# Nanobody mutations at the Cys-Pro-Tyr-Cys surface of glutaredoxin-2

The surface considered here surrounds the Cys-Pro-Tyr-Cys motif of a eumetazoan mitochondrial glutaredoxin-2. Helices and loops meet there, presenting aromatic and aliphatic side chains alongside lysines and other polar residues.

Target sequence: MGKEQARKIVEEAITKDKVVVFSKTYCPYCKMAKGSLDKVGAKYVVIELDNRNDGGAIQDALAEITGARTVPRVFISGKCIGGGSETQNLEKSGQLATMVA

Starting nanobody (VHH) sequence: EVQLVESGGGLVQPGGSLRLSCAASGFIESINAVGWFRQAPGQEREFVALILLNPDFTDYSDSAKGRFTISRDNAKNTVYLQMNSLKPEDTGVYFCAAADADDSEFDYSELKYWGQGTQVTVSS

Co-folded model of the target and the binder:
């Protein structure tokens, strides 16, 4: 698949919305990240990669942009904050609420 | 290298309860999650519940929410599925499965360890 097109998809998504979660529907860490965002009342956009033909290419682009191919990949204000564990840690510390406000 | 053994299945009336057990043995340090799945005759296997072993997190299918509870007993290396308010549509073979600690993503088609299954039948 087009590597440049996948990177463009990621960059457009994280620019368009303040909070973006790249996810897979069955992934428990993805559900954990969403749960943390829900607890702080965040509005977020989810891109479910297992529902897309270009999901693998998007994961490759995420690896290039963030250093990790795994889901979830969580972005706030265009910056990657990490995955499910990092999102939960920020939620428990109170920082996540501030970041999404 | 990891063996999973389910128990606790049986015949129960609608509205009844069962507790399934998934006992793990072998190299259990390699496991970071345990899930329950079920399969009715002629149907594909479907997700029921999952527990992450570190950090502690549980998840449920829509059909299981509010009726089923997944839990663990680390001293016995056992995960339980408490099933309440059982309905005929809950009938099926229930399997436990475990994810490898090295698995950075969970894909239910790629879960490494599976038990043999235990039959649950809900009928009057």
């Amino acid at each position: 698949m087009g590597k440049e097109q996948a990177r463009k998809i990621v960059e457009e998504a994280i620019t368009k919305d303040k909070v973006v979660v790249f996810s897979k529907t069955y992934c428990p860490y993805c559900k954990m990240a969403k749960g943390s965002l829900d607890k702080v009342g965040a509005k977020y956009v989810v891109i479910e990669l297992d529902n897309r033909n270009d999901g693998g290419a998007i994961q490759d682009a995420l690896a290039e942009i963030t250093g990790a191919r795994t889901v979830p990949r969580v972005f706030i204000s265009g910056k990657c904050i990490g995955g499910g564990s990092e999102t939960q840690n920020l939620e428990k510390s109170g920082q996540l609420a501030t970041m999404v406000a | 290298e990891v063996q999973l053994v389910e128990s606790g299945g049986g015949l129960v009336q609608p509205g009844g309860s069962l507790r399934l057990s998934c006992a793990a043995s072998g190299f259990i340090e390699s496991i970071n999650a345990v899930g329950w799945f079920r399969q009715a005759p002629g149907q594909e296997r479907e997700f029921v519940a999952l527990i992450l072993l570190n950090p502690d997190f549980t998840d449920y299918s829509d059909s299981a929410k509010g009726r089923f509870t997944i839990s663990r007993d680390n001293a016995k290396n056992t995960v339980y599925l408490q099933m309440n308010s059982l309905k005929p549509e809950d009938t099926g073979v229930y399997f436990c499965a475990a994810a490898d600690a090295d698995d950075s993503e969970f894909d239910y088609s790629e879960l490494k360890y599976w038990g043999q299954g235990t039959q649950v039948t809900v009928s009057s």

On the target, Pro28, Tyr29, Lys31, Met32, Ser85, Gln88 and Lys92 lie in helices, while Lys24, Tyr26, Cys27 and Val71 lie in loops. Numbering is sequential along each chain and follows no antibody scheme. Each trial mutates the template, the best nanobody so far, within its three binding loops, CDR1 to CDR3. All structures and binding effects are computed predictions, from which experiments might differ.

## 1. Asn54Arg

The mutation Asn54Arg places a long cation in CDR2. The starting nanobody cannot be placed reliably on the target, so Asn54 has no assignable contacts. Predicted binding is essentially unchanged, and the template stays. Arg54 only grazes target Tyr29, apparently too little to matter.

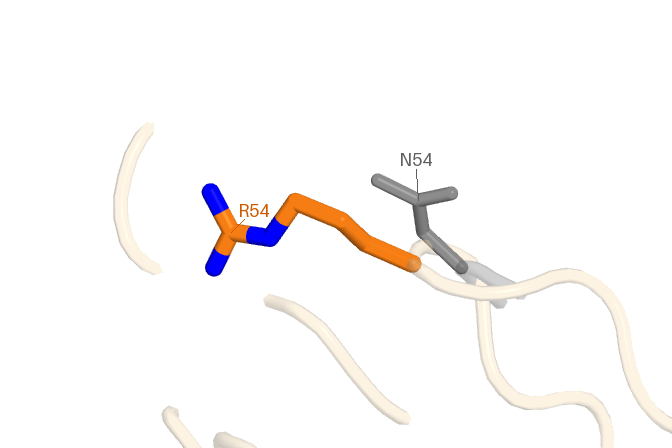
Asn54Arg is shown with the old side chain gray and the new one orange; target residues, blue in the close-ups, are here too distant to be drawn. These views use one predicted model apiece and draw its polar contacts as dashes; some don't hold up in repeat predictions, and the text doesn't count them.

## 2. Asn32Asp, Pro55Gly, Ser104Asp and Glu110Ser

This trial combines Asn32Asp in CDR1, Pro55Gly in CDR2, and Ser104Asp and Glu110Ser in CDR3, again without established prior contacts. The variant is predicted to bind better and becomes the template.

Asp32 lies against target Tyr29 and shares a backbone hydrogen bond with it, while Asp104 forms a salt bridge with target Lys24 and contacts Val71. Gly55 skims target Met32 and Gln88, and Ser110 has no lasting partner. The aspartates plausibly anchor the nanobody, although no mutation is isolated.

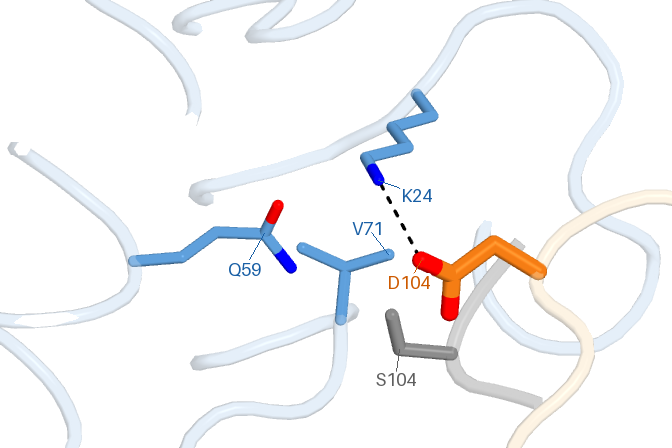
Ser104Asp is shown with target Lys24, Gln59 and Val71, the old binder being laid onto the new pose.

## 3. Asp59Ser

Asp59Ser neutralizes a CDR2 residue that forms a salt bridge with target Lys31. It is predicted to diminish binding greatly and is discarded. The nanobody no longer has a dependable placement, suggesting that this charge pair helps position it.

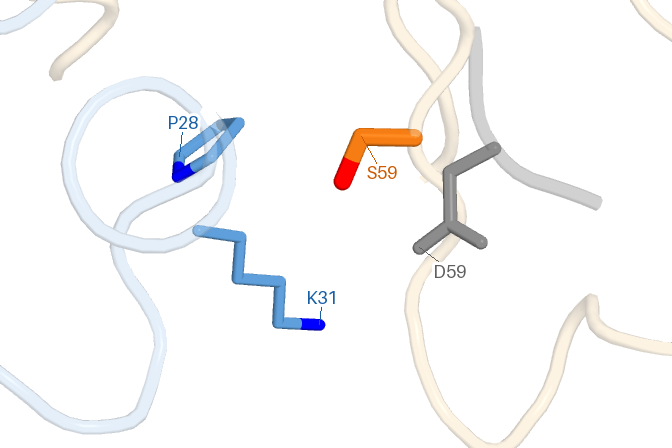
Asp59Ser is shown with target Pro28 and Lys31.

## 4. Asp32Gln, Leu50Glu, Asp56Trp and Glu105Lys

These mutations span all three loops. In the template, Asp32 engages target Tyr29, Leu50 rests on Pro28, Asp56 bonds with Gln88 and Lys92, and Glu105 brushes Tyr26. The variant is far inferior by the score and is dropped. Its position becomes uncertain. A charge against proline and the loss of the salt bridge to target Lys92 are both plausible causes.

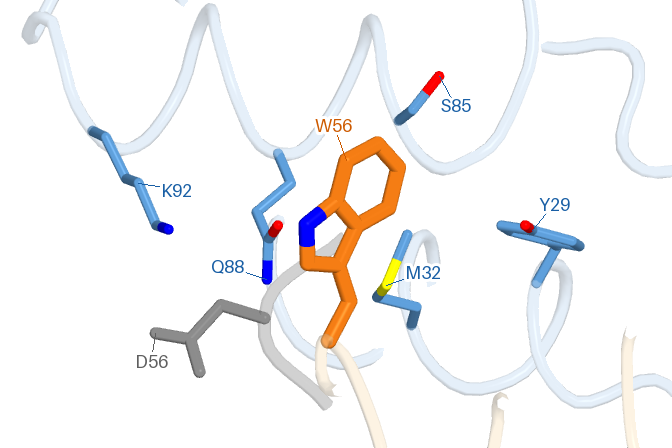
Asp56Trp is shown with target Tyr29, Met32, Ser85, Gln88 and Lys92.

## 5. Asp107Ile

Asp107Ile replaces a CDR3 acid that has no persistent target contact. The mutant is predicted to bind more tightly and is carried forward. Ile107 settles against target Tyr26, and nanobody Phe106 gains a hydrogen bond from its own backbone to that tyrosine's backbone. A branched hydrocarbon probably suits the aromatic ring better than a carboxylate, which is costly to remove from water.

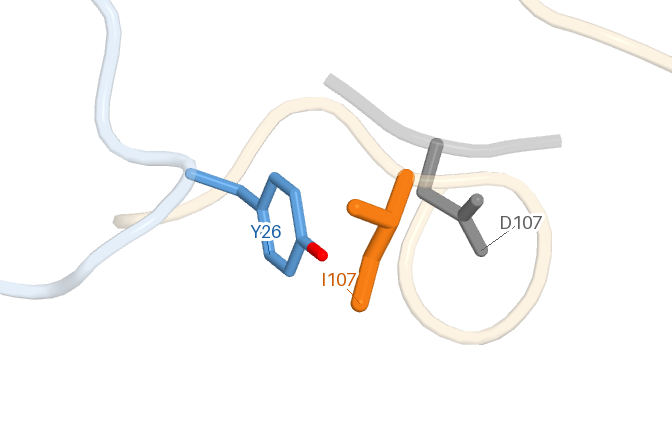
Asp107Ile is shown beside target Tyr26.

## 6. Ile31Leu, Asn54Arg, Asp100Val and Asp103Ser

Of the residues replaced, only Asn54 steadily engages the target, lying against Tyr29 and sharing backbone hydrogen bonds with Tyr29 and Ser85. Ile31 sits in CDR1, and both aspartates in CDR3. The combination is predicted to bind worse and is set aside.

Arg54 loses the hydrogen bond to target Tyr29, and Phe106 loses its bond to Tyr26. The other new residues find no partners. The lost bonds may explain the decline, but no single mutation can be blamed.

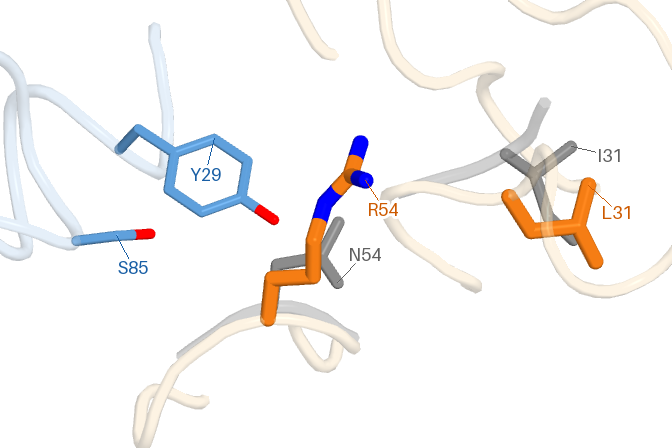
Asn54Arg and Ile31Leu are shown with target Tyr29 and Ser85.

## 7. Asn54Tyr

Asn54Tyr puts an aromatic ring at the CDR2 position that meets target Tyr29 and Ser85. It is predicted to boost binding and enters the template. Tyr54 preserves both backbone hydrogen bonds and the contact with Tyr29. Since the partners are unchanged, a better fit between the rings is only a possible explanation.

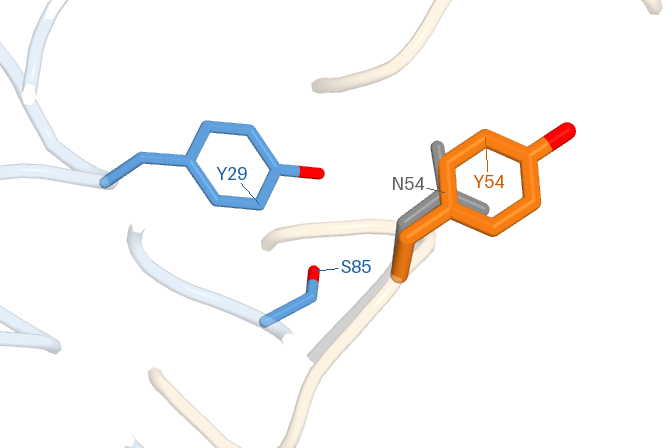
Asn54Tyr is shown with target Tyr29 and Ser85.

## 8. Leu52Met, Gly55Trp, Glu105Asn and Phe106Val

In the template's CDR2, Leu52 covers target Pro28, Tyr29 and Met32, and Gly55 skims Met32 and Gln88. In CDR3, Glu105 lies against target Lys24 and Tyr26, near the like-charged Asp50, while Phe106 engages Tyr26 and Pro28. With all four replaced, the nanobody is predicted to bind much more weakly, and the template is retained.

The binder shifts. Trp55 spreads across target Tyr29, Met32, Ser85, Gln88 and Asn89, but Met52 loses Met32, Tyr54 leaves Tyr29, Asn105 only grazes Thr70 and Val71, and Val106 disengages. The bulky tryptophan may gain its contacts by displacing more useful ones.

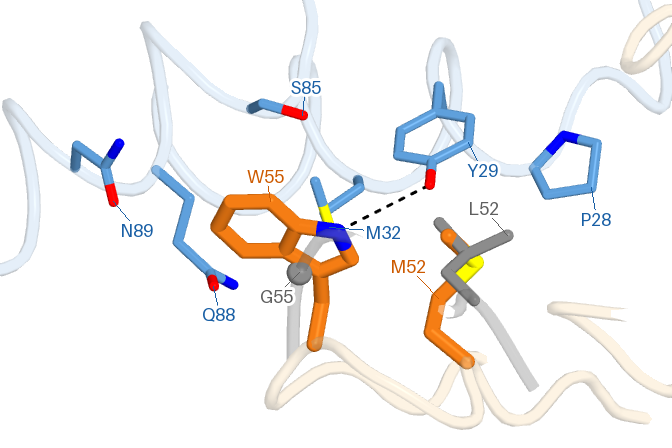
Gly55Trp and Leu52Met are shown with target Pro28, Tyr29, Met32, Ser85, Gln88 and Asn89.

## 9. Glu29Arg and Glu105Arg

Two charges are reversed: Glu29 in CDR1 has no stable partner, whereas Glu105 contacts target Lys24 and Tyr26 near Asp50. The pair is far inferior by the score and is not kept.

Arg29 remains free, Arg105 meets target Tyr29, and Asp56 gains packing against Lys92. However, Asp104 loses its packing against target Lys24 and Val71 and its hydrogen bond to the Val71 backbone. This disturbance may outweigh any relief of repulsion, though which mutation causes it is unresolved.

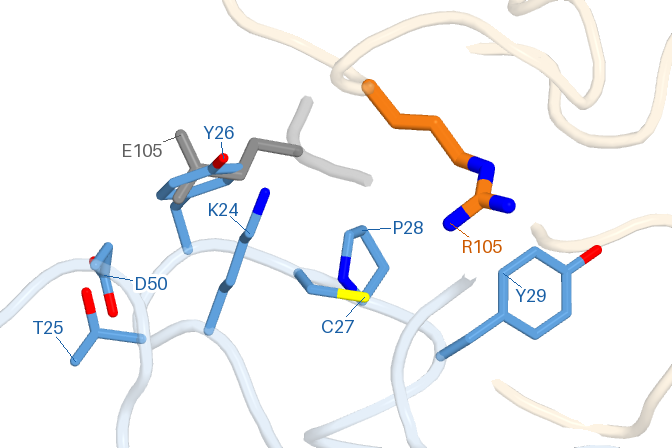
Glu105Arg is shown with target Lys24 through Tyr29 and Asp50.

## 10. Ala33Ile and Tyr54Arg

Ala33Ile enlarges a CDR1 residue without lasting contacts, and Tyr54Arg replaces the ring beside target Tyr29 and Ser85. Together they are predicted to diminish binding, so neither is adopted.

Ile33 reaches target Pro28, and Arg54 keeps the tyrosine's partners. Among other changes, Glu105 takes over the salt bridge to target Lys24 from Asp104, which also loses its bond to Val71. The new contacts apparently fail to compensate for the missing ring or the loosened aspartate.

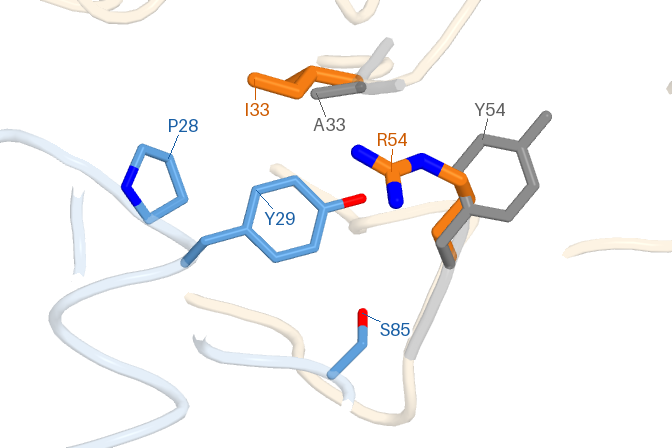
Tyr54Arg and Ala33Ile are shown with target Pro28, Tyr29 and Ser85.

## 11. Asp32Phe

Asp32Phe substitutes a large ring for the CDR1 acid that contacts target Tyr29 and shares a backbone hydrogen bond with it. The mutant is predicted to bind far worse and is rejected. Phe32 still touches Tyr29, but without the bond. Nanobody Tyr54 loses its Tyr29 packing and Ser85 bond, and Asp104 its Val71 bond, suggesting that bulk here disturbs the other loops.

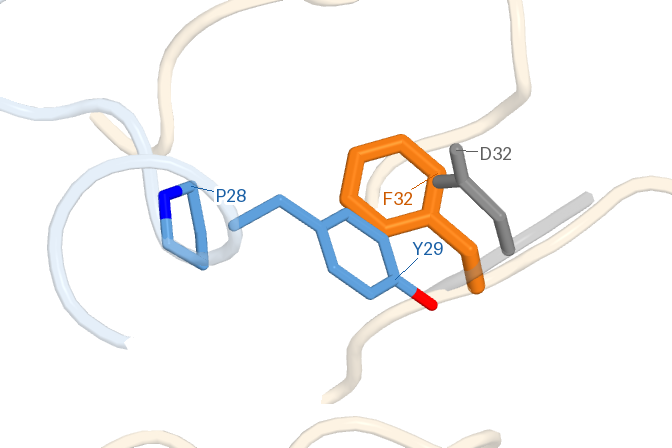
Asp32Phe is shown with target Pro28 and Tyr29.

## 12. Leu52Pro, Asp56Glu, Asp104Ile and Phe106Leu

All four original residues meet the target: Leu52 at Pro28, Tyr29 and Met32; Asp56 at Gln88 and Lys92; Asp104 at Lys24, Gln59 and Val71; and Phe106 at Tyr26 and Pro28. By the score the variant is far inferior, and the template stands.

The nanobody sits differently. Pro52 and Glu56 lack stable partners, Ile104 brushes target Tyr29, and Leu106 meets Thr70. Losing hydrophobic packing and salt bridges together probably undoes the original arrangement.

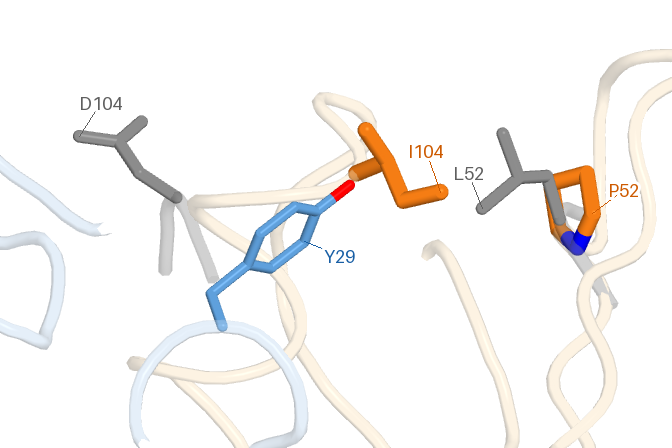
Asp104Ile and Leu52Pro are shown with target Tyr29, the old binder being laid onto the new pose.

## 13. Asp103Thr

Asp103Thr removes a CDR3 charge that has no steady partner on the target. The mutant is superior by the score and becomes the template. Thr103 likewise makes no lasting contact, and Asp104 loses its bond to the backbone of target Val71. The contacts do not explain the gain.

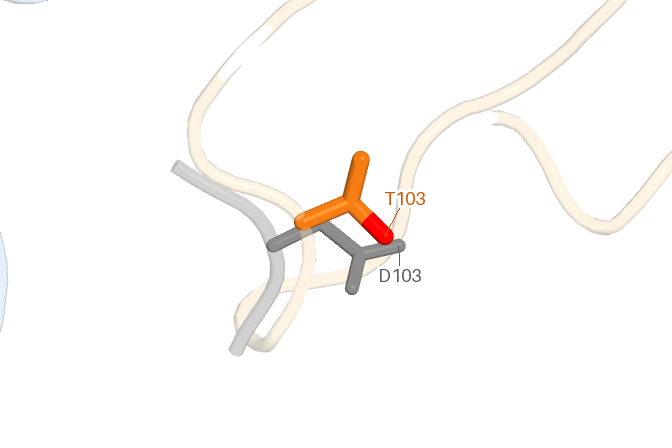
Asp103Thr is shown with no target residue near enough to draw.

## 14. Tyr108Glu

Tyr108Glu exchanges a CDR3 ring that lacks persistent target contacts for an acid. Predicted binding stays about level, and the template keeps Tyr108. Glu108 is equally unengaged, which probably accounts for the tolerance.

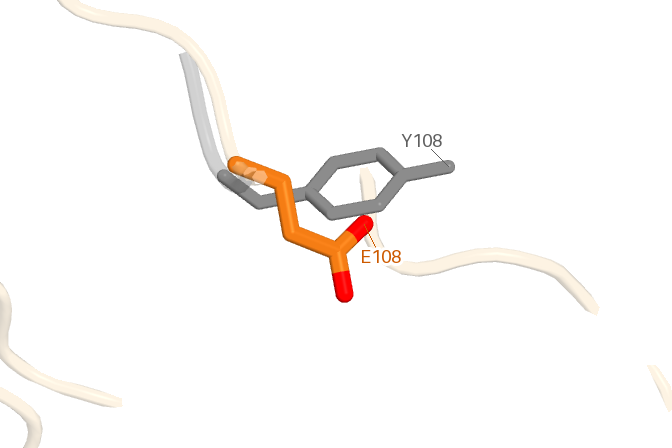
Tyr108Glu is shown with no target residue within drawing range.

## 15. Tyr54Arg

Tyr54Arg now alters, on its own, the residue that lies against target Tyr29 and bonds with Tyr29 and Ser85. The mutant is predicted to bind more weakly, so tyrosine remains. Arg54 retains only the backbone hydrogen bond with Tyr29. Its contacts vary between trials, suggesting that flexible arginine fills this site less consistently than a ring.

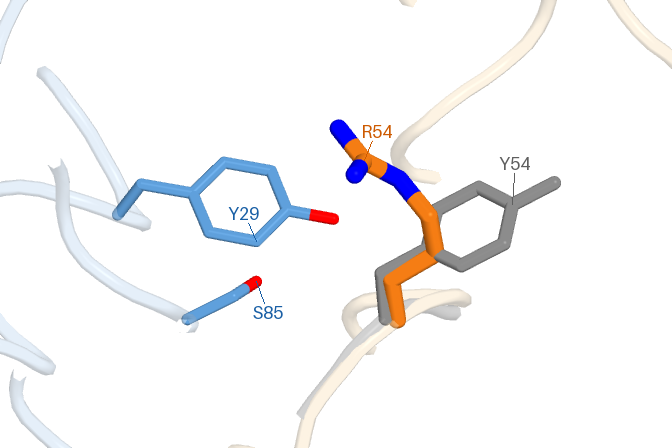
Tyr54Arg is shown with target Tyr29 and Ser85.

## 16. Asp56Arg and Phe57Tyr

Asp56Arg reverses the charge paired with target Lys92, beside Gln88, and Phe57Tyr adds a hydroxyl to the CDR2 ring covering target Pro28, Lys31 and Met32. The pair is predicted to diminish binding sharply and is dropped. No reliable placement remains. Repulsion from Lys92 is a likely contributor, although burying the hydroxyl could also be costly.

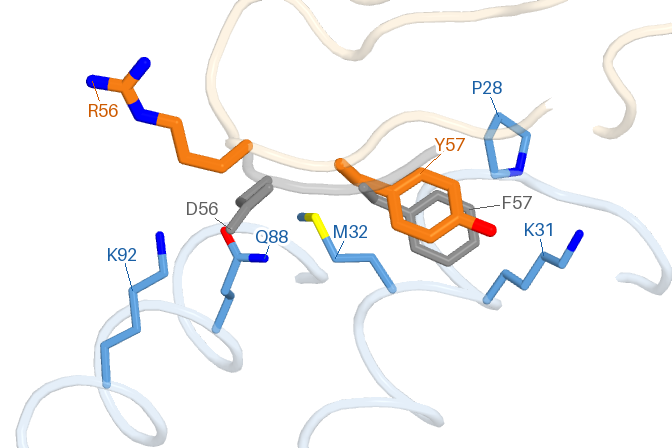
Phe57Tyr and Asp56Arg are shown with target Pro28, Lys31, Met32, Gln88 and Lys92.

## 17. Asp32Leu

Asp32Leu replaces the acid beside target Tyr29 with a similarly branched hydrocarbon. This nanobody is predicted to bind much worse and is discarded. Its position on the target becomes indeterminate. Together with Asp32Phe, the result suggests that the site needs polarity or charge as well as compactness.

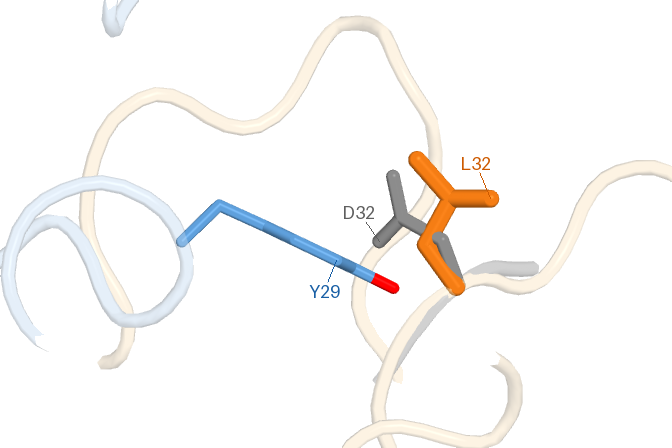
Asp32Leu is shown with target Tyr29, the variant being laid onto the earlier design's pose.

## 18. Ala101Leu and Glu105Arg

Both mutations fall in CDR3. Ala101 grazes target Thr70, while Glu105 contacts target Lys24 and Tyr26, bonds to the Tyr26 backbone and lies near Asp50. The variant is predicted to bind more tightly and becomes the template.

Leu101 has no lasting partner, and Arg105 rests against target Tyr26. Asp104 loses its packing against target Val71, and Phe106 its Tyr26 bond and Pro28 contact. Relief of repulsion from Asp50 may outweigh these losses. Yet Glu105Arg also accompanies the large decline in trial 9, so any benefit may depend on context, and Ala101Leu may contribute.

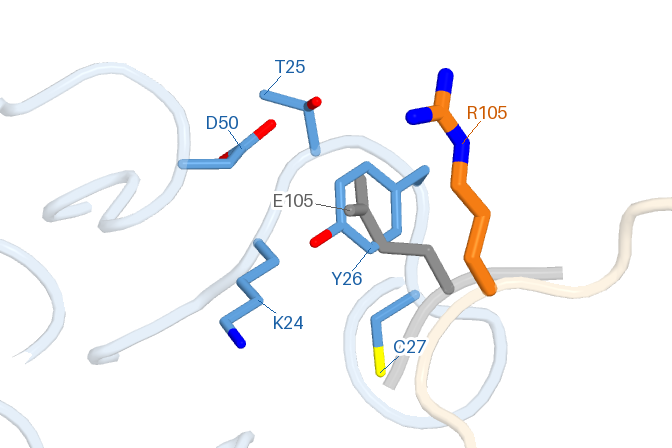
Glu105Arg is shown with target Lys24 through Cys27 and Asp50.

## 19. Tyr54Arg, Asp102Glu, Arg105Glu and Lys112Asp

Before mutation, Tyr54 engages target Tyr29 and Ser85, Arg105 rests on Tyr26, and the CDR3 residues Asp102 and Lys112 lack stable partners. The combination is far inferior by the score and is not adopted.

Glu105 forms a salt bridge with target Lys24, Glu102 grazes Thr70, and Asp112 stays free. Arg54 only skims target Tyr29, Met32 and Ser85, and Leu52 loses Met32. A loosened CDR2 probably costs more than the new charge pair returns.

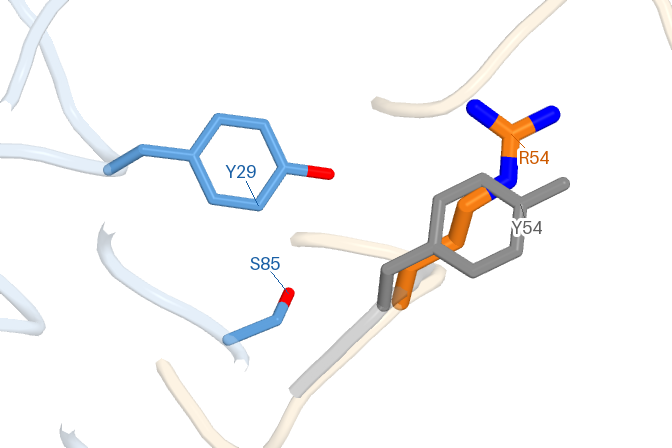
Tyr54Arg is shown beside target Tyr29 and Ser85.

## The resulting design and the target's preferences

The best design is that of trial 18, which is predicted to bind far better than the start and has a confidently modelled interface. It carries Asn32Asp, Asn54Tyr, Pro55Gly, Ala101Leu, Asp103Thr, Ser104Asp, Glu105Arg, Asp107Ile and Glu110Ser.

Final sequence: EVQLVESGGGLVQPGGSLRLSCAASGFIESIDAVGWFRQAPGQEREFVALILLYGDFTDYSDSAKGRFTISRDNAKNTVYLQMNSLKPEDTGVYFCAAADLDTDRFIYSSLKYWGQGTQVTVSS

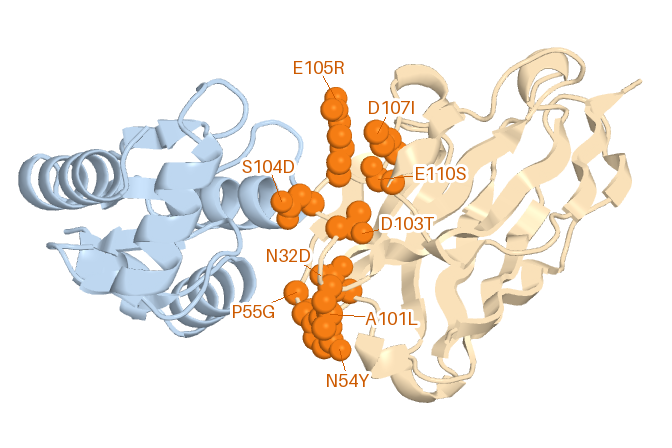
The whole final complex is shown with the target pale blue, the binder pale orange and the side chains that differ from the start as orange spheres.

The predictions favor a hydrophobic centre bordered by acids. Nanobody Leu50, Leu52 and Phe57 cover the patch formed by target Pro28, Tyr29 and Met32, while the compact, polar Asp32 and the aromatic Tyr54 hold Tyr29. Around them, nanobody Asp56, Asp59 and Asp104 pair with target Lys92, Lys31 and Lys24, respectively, although only Asp59 is tested alone. In CDR3, isoleucine at 107 and threonine at 103 are preferred to aspartate, and Arg105 against target Tyr26 is favored when introduced with Leu101.

The predictions disfavor removing the lysine-facing acids, placing hydrophobic residues at nanobody position 32, and replacing Tyr54 with arginine. Combined mutations also caution, less directly, against charge at 50, proline at 52 and bulk at 55. Added contacts appear useful only when the grip around target Tyr29 and the surrounding salt bridges survive.